# Nanobody replacements against a bacterial stress responsive alpha-beta barrel domain protein

Target sequence: MKKFVLLALSLSLAFMSSNSLADHHKKSSAKQSVYRHVVCFKFKDEATENQITAIEKAFAALPSKIKSITGYEWGTNVSPENLAQGYTHCFIVSFKNKKGLEAYLPHKDHKAFVEQLLPVLDKAFVIDFVAK

Starting nanobody (VHH): EVQLVESGGGLVQPGRSLTLSCAASGFTVLLYVMGWYRQAPGKQRELVAAIWWQGPDYADSVKGRFTISRDNAKNSIYLQMNSLRPEDTALYYCAAKWLFEKDFKYWGQGTQVTVSS

This is the structural model for those sequences.
């Protein structure tokens, strides 16, 4: 137990002197404001696999270009229930709060992505929620 | 600079047809919700038709008579108005908003449509 006690004391001291304001802001923001932007796509029947793959790659590139994005994951429908109504793709884009979404939507890289997407897109389904 | 320029208004007899055009500059119409509004004297401006990438919507009063369309190459929208009635008499405006914004932000000057004998 000797090494763990010494480590705990040094972390406690550093926390008090340098991080109290930053910890307050992070805790308030992270705890109460995780914003999920859930987007499902159905592509046009004539969309090719190469066109669909290009959209998958282009969406995946947005987190590196748009700083307000705090999380990104996606997949294709594997549900056996046949309740997806033709949607094949689902993307979850996460933000600290609604202001993160408000920065994302008009961002030039998001607009360029939408311009690439719409010619091959049949329909989209969108749900936004604040995580509990 | 964003501009919307309407054309094609005029005086027509009841039962006839007219096509309105709206040329857009400063943005790509595919990325926007484009709409036709109308305002009769002493009345509030009302939405007539809108078009976005998933397709058109119409006011109940014009369904089956009016058709909105988009030409991406010409960066323009159109309103085909068939079976015109005197109550369609109004100043017609082209309007636009970014796909995910709530309110229409960009407006044309309007083009007059008058339907009378």
């Amino acid at each position: 137990m000797k090494k763990f006690v010494l480590l705990a004391l040094s972390l406690s001291l550093a926390f008090m002197s340098s991080n109290s304001l930053a910890d307050h802001h992070k805790k308030s923001s992270a705890k109460q404001s995780v914003y999920r932007h859930v987007v499902c796509f159905k592509f046009k029947d004539e969309a090719t696999e190469n066109q669909i793959t290009a959209i998958e790659k282009a969406f995946a590139a947005l987190p590196s270009k748009i700083k307000s994005i705090t999380g990104y994951e996606w997949g294709t429908n594997v549900s056996p229930e046949n309740l997806a109504q033709g949607y094949t793709h689902c993307f979850i884009v996460s933000f600290k709060n609604k202001k993160g979404l408000e920065a994302y939507l008009p961002h030039k890289d998001h607009k360029a992505f939408v311009e690439q997407l719409l010619p091959v897109l049949d329909k989209a389904f969108v749900i936004d929620f604040v995580a509990k | 600079e964003v501009q919307l320029v309407e054309s094609g208004g005029g005086l027509v007899q009841p039962g006839r047809s007219l096509t309105l055009s709206c040329a857009a500059s400063g943005f790509t119409v595919l990325l926007y919700v484009m709409g036709w509004y109308r305002q009769a004297p002493g009345k509030q401006r009302e939405l007539v038709a809108a078009i976005w990438w998933q397709g058109p919507d119409y006011a109940d009063s014009v369904k089956g008579r009016f058709t909105i369309s988009r030409d991406n190459a010409k960066n323009s929208i159109y309103l085909q108005m068939n079976s015109l009635r005197p109550e369609d008499t109004a100043l017609y405006y082209c309007a636009a908003k970014w796909l995910f914004e709530k309110d229409f932000k960009y407006w044309g000057q309007g083009t007059q449509v008058t339907v009378s004998s």

The site on this barrel domain protein centred on a helical stretch, where hydrophobic Leu105, Val114, Leu118 and Pro119 lay among His110, Lys111 and Glu115. It also took in Leu121, the strand from Asp122 to Ala124, and N-terminal residues including Lys3, Phe4 and Leu7.

All structures and binding effects here were computed, and none was measured. Numbering is sequential along each chain rather than by an antibody scheme. Each mutant was compared with the working design, meaning the best one so far.

## Y32L+F100L

Leucine replaced two binder aromatics, Tyr32 in CDR1 and Phe100 in CDR3. The starting nanobody could not be placed reliably on the target, so their partners were unknown. The Y32L+F100L form was predicted to grip the target less tightly. Its placement was also uncertain, and neither replacement could be blamed alone.

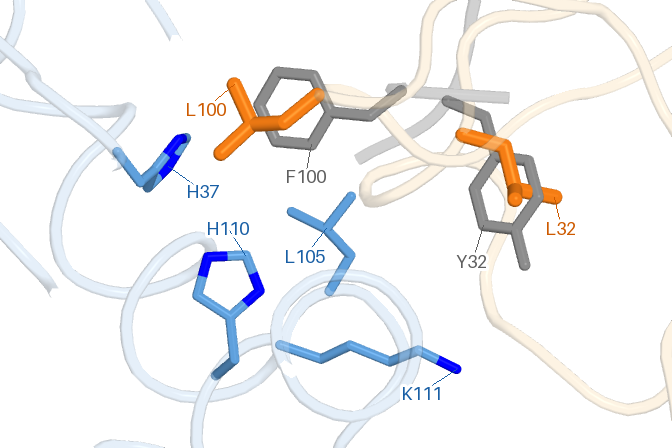
Y32L+F100L, with old side chains in gray, new ones in orange, and target His37, Leu105, His110 and Lys111 in blue. Here and below, any dashes link polar atoms that lie close in one sampled model; the text counts only contacts that most of the models share.

## W53F+Q54M

In CDR2, Trp53 became a smaller aromatic and Gln54 a nonpolar methionine, neither having known contacts. Edited this way, the binder was expected to bind about as strongly. No dependable binding mode emerged, and the pair was dropped.

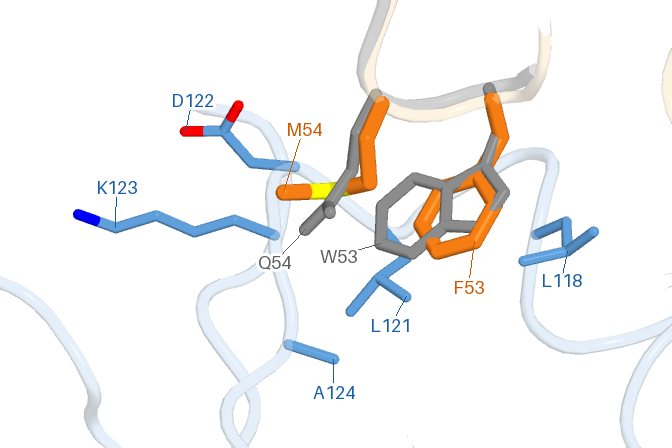
W53F+Q54M near target Leu118 and Leu121 to Ala124, with the old binder laid onto the new pose.

## W98M

Trp98 in CDR3, also without assigned partners, traded its rigid rings for a flexible chain. All told, the W98M variant bound more weakly in the prediction. There were no trustworthy contacts to explain why.

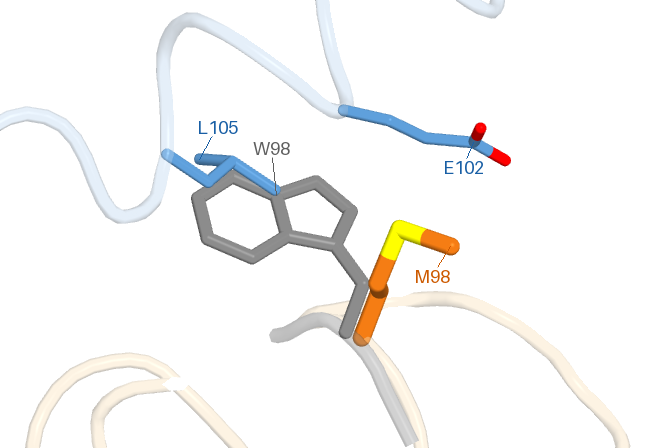
W98M near target Glu102 and Leu105, with the old binder overlaid on the new pose.

## Q54D

The binder's neutral Gln54 became a shorter, negatively charged aspartate. The Q54D form was computed to hold the target less tightly. With its position unresolved, the loss could not be traced to charge or length.

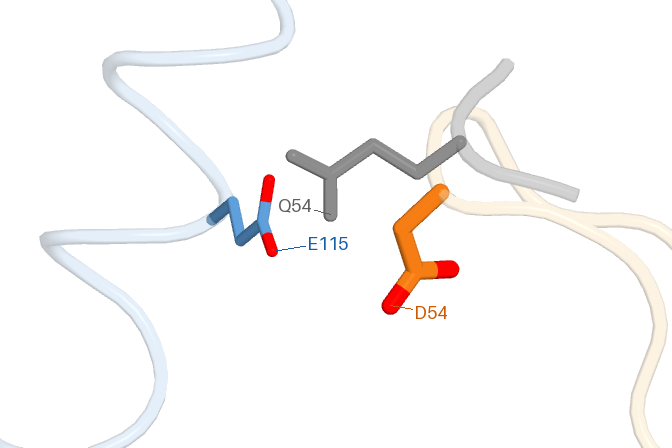
Q54D near target Glu115, with the old binder superimposed on the new pose.

## L31W+Q54R

This mutant enlarged Leu31 in CDR1, whose contacts were unknown, and put a positive charge at binder position 54. With both replacements, the binder was predicted to bind less strongly. It still lacked a settled pose, and the two effects could not be separated.

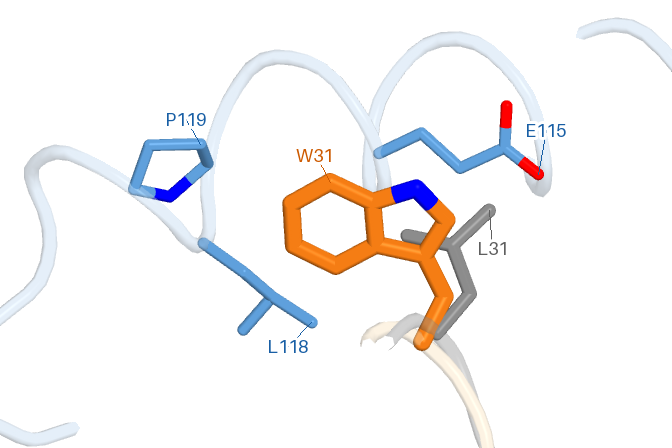
L31W near target Glu115, Leu118 and Pro119, with the old binder laid onto the new pose.

## W98G

Glycine removed the side chain of binder Trp98 altogether. Overall, the W98G variant was modelled as binding more weakly. Lost bulk or a floppier CDR3 might have been responsible, but no reliable structure supported either idea.

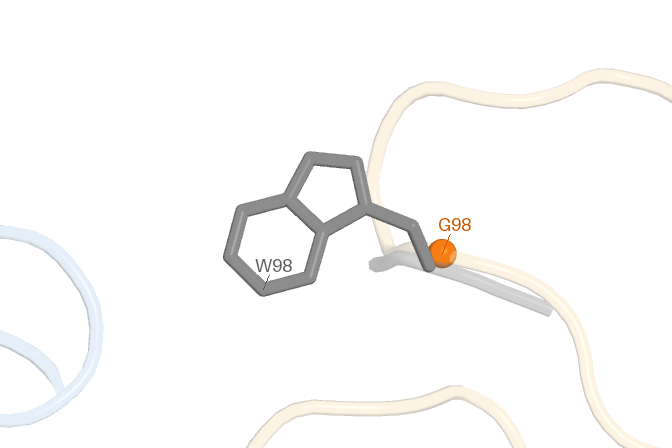
W98G, with the old binder overlaid on the new pose and no target residue close enough to draw.

## Y32K

The binder's aromatic Tyr32 became a flexible, positively charged lysine. The Y32K form was predicted to grip about as tightly as the working design. Neither residue had identifiable partners, and tyrosine stayed.

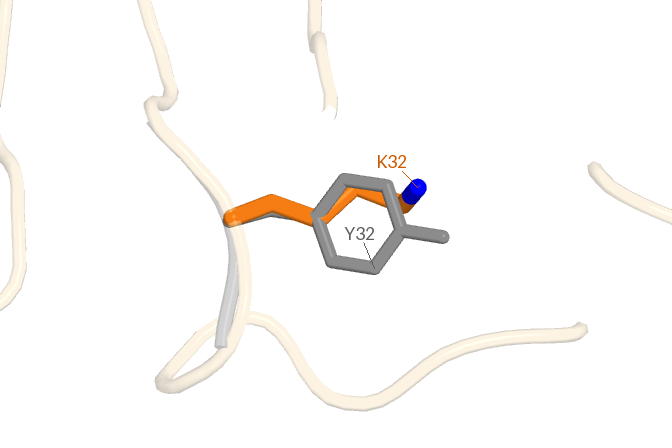
Y32K, with the old binder superimposed on the new pose and no target residue within drawing range.

## L31H

Binder Leu31 was exchanged for histidine, a more polar residue of broadly similar size. With L31H, the binder was expected to bind about as strongly. Its placement remained doubtful, and the starting sequence was still the working design.

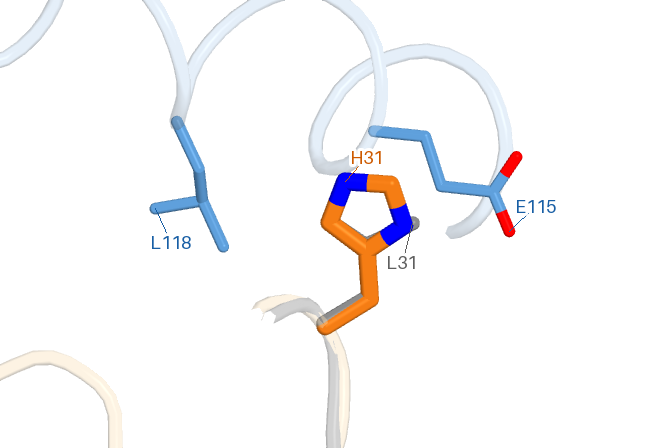
L31H near target Glu115 and Leu118, with the old binder laid onto the new pose.

## W98F+L99M

Two CDR3 neighbours without established contacts changed together, Trp98 to phenylalanine and Leu99 to methionine. All told, the W98F+L99M variant was predicted to bind more strongly, and it became the working design.

The complex now had a credible pose, with binder Phe98 against target Lys111 and binder Met99 against target Leu118. Since methionine and glycine had both done poorly at 98, a compact aromatic ring may have suited that spot, perhaps by lying along the lysine's hydrocarbon stem. Neither replacement was tested alone, so the credit belonged to the pair.

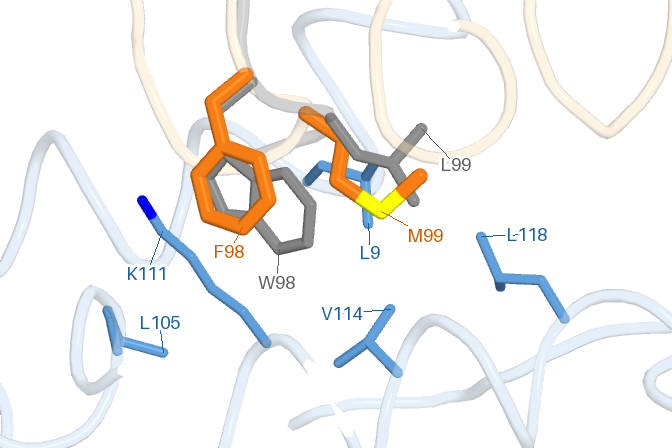
W98F+L99M near target Lys111, Val114 and Leu118, with the old binder overlaid on the new pose.

## F100I

Isoleucine replaced binder Phe100, which had rested against target Leu13, His110 and Val114. The F100I form was computed to grip far less tightly and was discarded. It could no longer be placed with confidence. A branched aliphatic chain probably could not stand in for the flat ring, a reading consistent with Y32L+F100L.

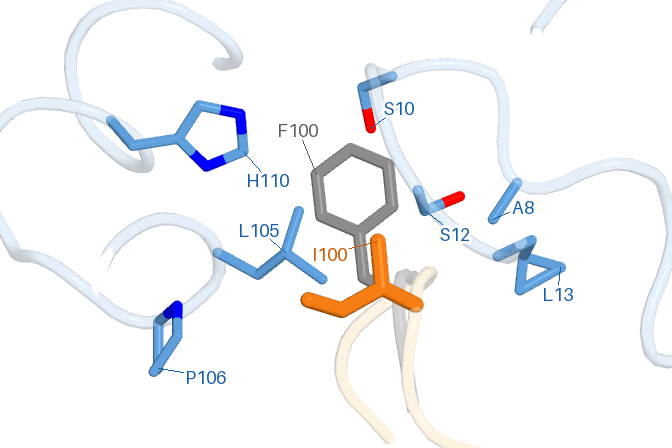
F100I with nearby target residues including Leu13, Leu105, Pro106 and His110.

## L31A

Binder Leu31, now touching target Val114 and Glu115, was trimmed to alanine. Edited by L31A, the binder was predicted to bind far more strongly, and the replacement was carried forward.

Ala31 kept the Glu115 contact while the nanobody shifted. Binder Glu101 reached target Pro106, whereas binder Trp52 and Trp53 lost touch with target Leu9 and Asp122, respectively. A small side chain may have let the binder seat better against the helix. That fitted the lack of gain from histidine or tryptophan here, although both were tried before W98F+L99M, and tryptophan only alongside Q54R.

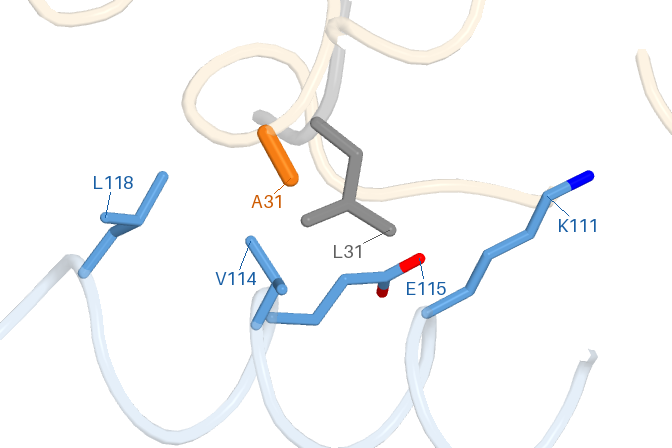
L31A beside target Lys111, Val114, Glu115 and Leu118.

## W53F

Binder Trp53 spanned target Leu118, Leu121, Lys123 and Ala124 before being changed to phenylalanine. On balance, the W53F variant was modelled as binding more weakly, so tryptophan stayed.

Phe53 reached only the two leucines. The pose moved, bringing binder Glu101 against target Lys111 but separating binder Thr28 from target Glu115 and binder Met99 from target Leu118. The larger indole probably bridged helix and strand. The neutral result for W53F+Q54M had come with a second replacement and no settled interface to disturb.

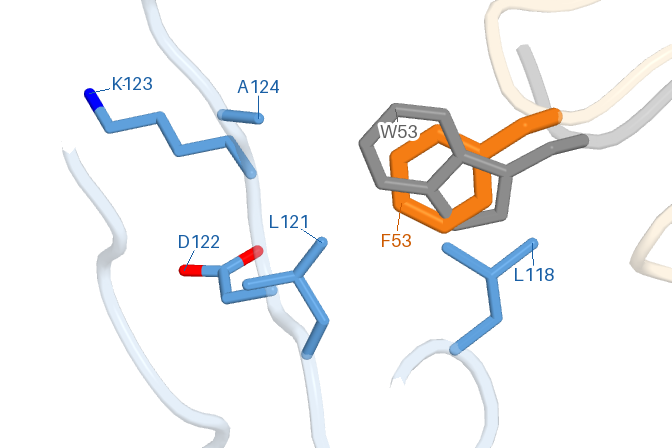
W53F beside target Leu118, Leu121, Asp122, Lys123 and Ala124.

## D57N

Asp57 in CDR2, which lay against target Phe4, became its neutral amide counterpart. The D57N form was predicted to hold on about as tightly and was not adopted. The binder shifted and Asn57 had no consistent partner, suggesting that this Phe4 contact contributed little.

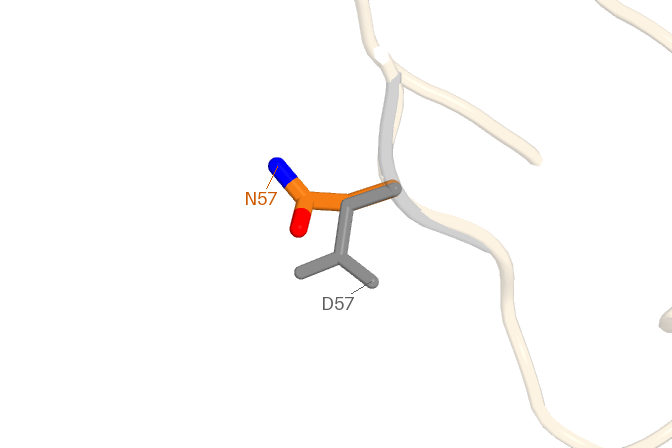
D57N, with the old binder laid onto the new pose and no target residue near enough to show.

## T28K

Lysine replaced Thr28 in CDR1, which had both touched and hydrogen-bonded to target Glu115. With T28K, the binder was expected to bind more strongly, and this became the working design.

Lys28 still lay against Glu115, now with a hydrogen bond involving backbone. A positive charge near the glutamate may have helped, but no salt bridge was seen, so the contacts did not fully explain the gain.

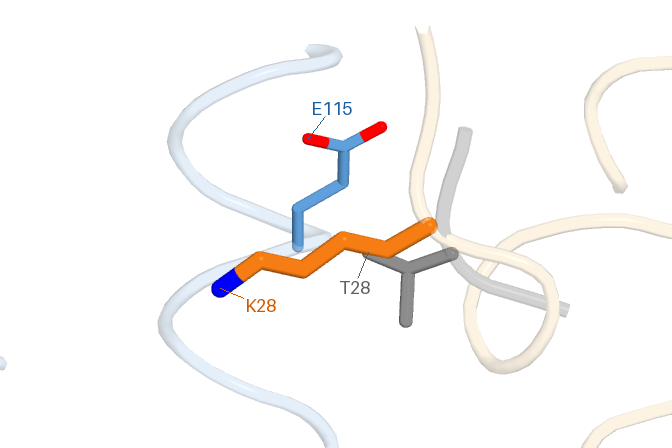
T28K beside target Glu115.

## A59V

Ala59 in CDR2, which only grazed target Phe4, was enlarged to valine. All told, the A59V variant showed about the same predicted binding, and alanine stayed. The pose shifted and Val59 found no lasting contact, so the added bulk apparently went unused.

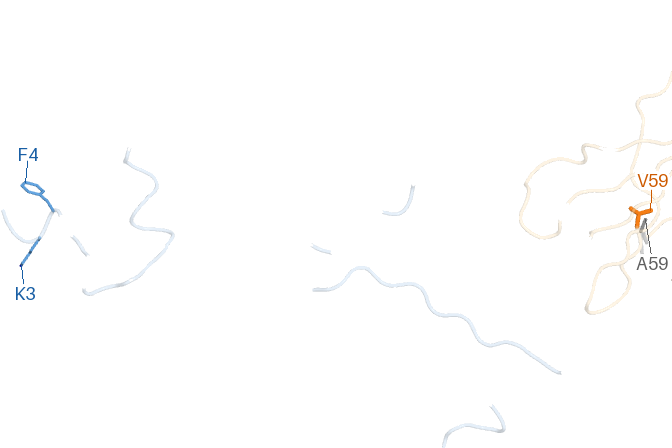
A59V with target Lys3 and Phe4.

## T28K+L31A+W98F+L99M

The best design overall carried these four replacements and was predicted to bind far more strongly than the start, with a confidently modelled interface.

Final sequence: EVQLVESGGGLVQPGRSLTLSCAASGFKVLAYVMGWYRQAPGKQRELVAAIWWQGPDYADSVKGRFTISRDNAKNSIYLQMNSLRPEDTALYYCAAKFMFEKDFKYWGQGTQVTVSS

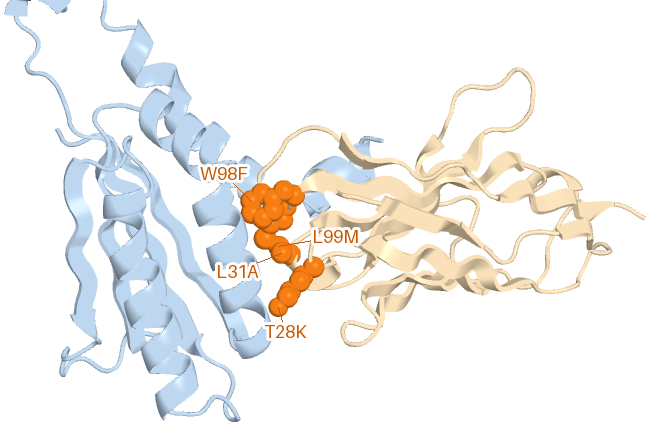
The whole final complex, with the target pale blue, the binder pale orange and side chains differing from the start as orange spheres.

## What this target wanted from a binder

The predictions favored aromatic and hydrophobic coverage of the target's helical stretch. In CDR3, Phe98 met target Lys111 and Val114, Met99 met Leu118, and Phe100 met Leu105 and His110. Binder Leu30 covered target Leu118 and Pro119, while the large ring system of binder Trp53 reached from Leu118 to the strand. Next to target Glu115, a small residue at binder position 31 and lysine at 28 did best, and binder Glu101 formed a salt bridge with target Lys111.

Binder Leu47, Ala50, Trp52 and Asp57 lay against the target's N-terminal segment. There, target Lys3 formed a salt bridge with binder Asp60 but also sat near the like charge of binder Lys63. Only positions 57 and 59 were varied on this side, with little effect.

The predictions argued against an aliphatic residue at binder position 100, methionine or glycine at 98, a smaller ring at 53, aspartate at 54, and bulk at 31.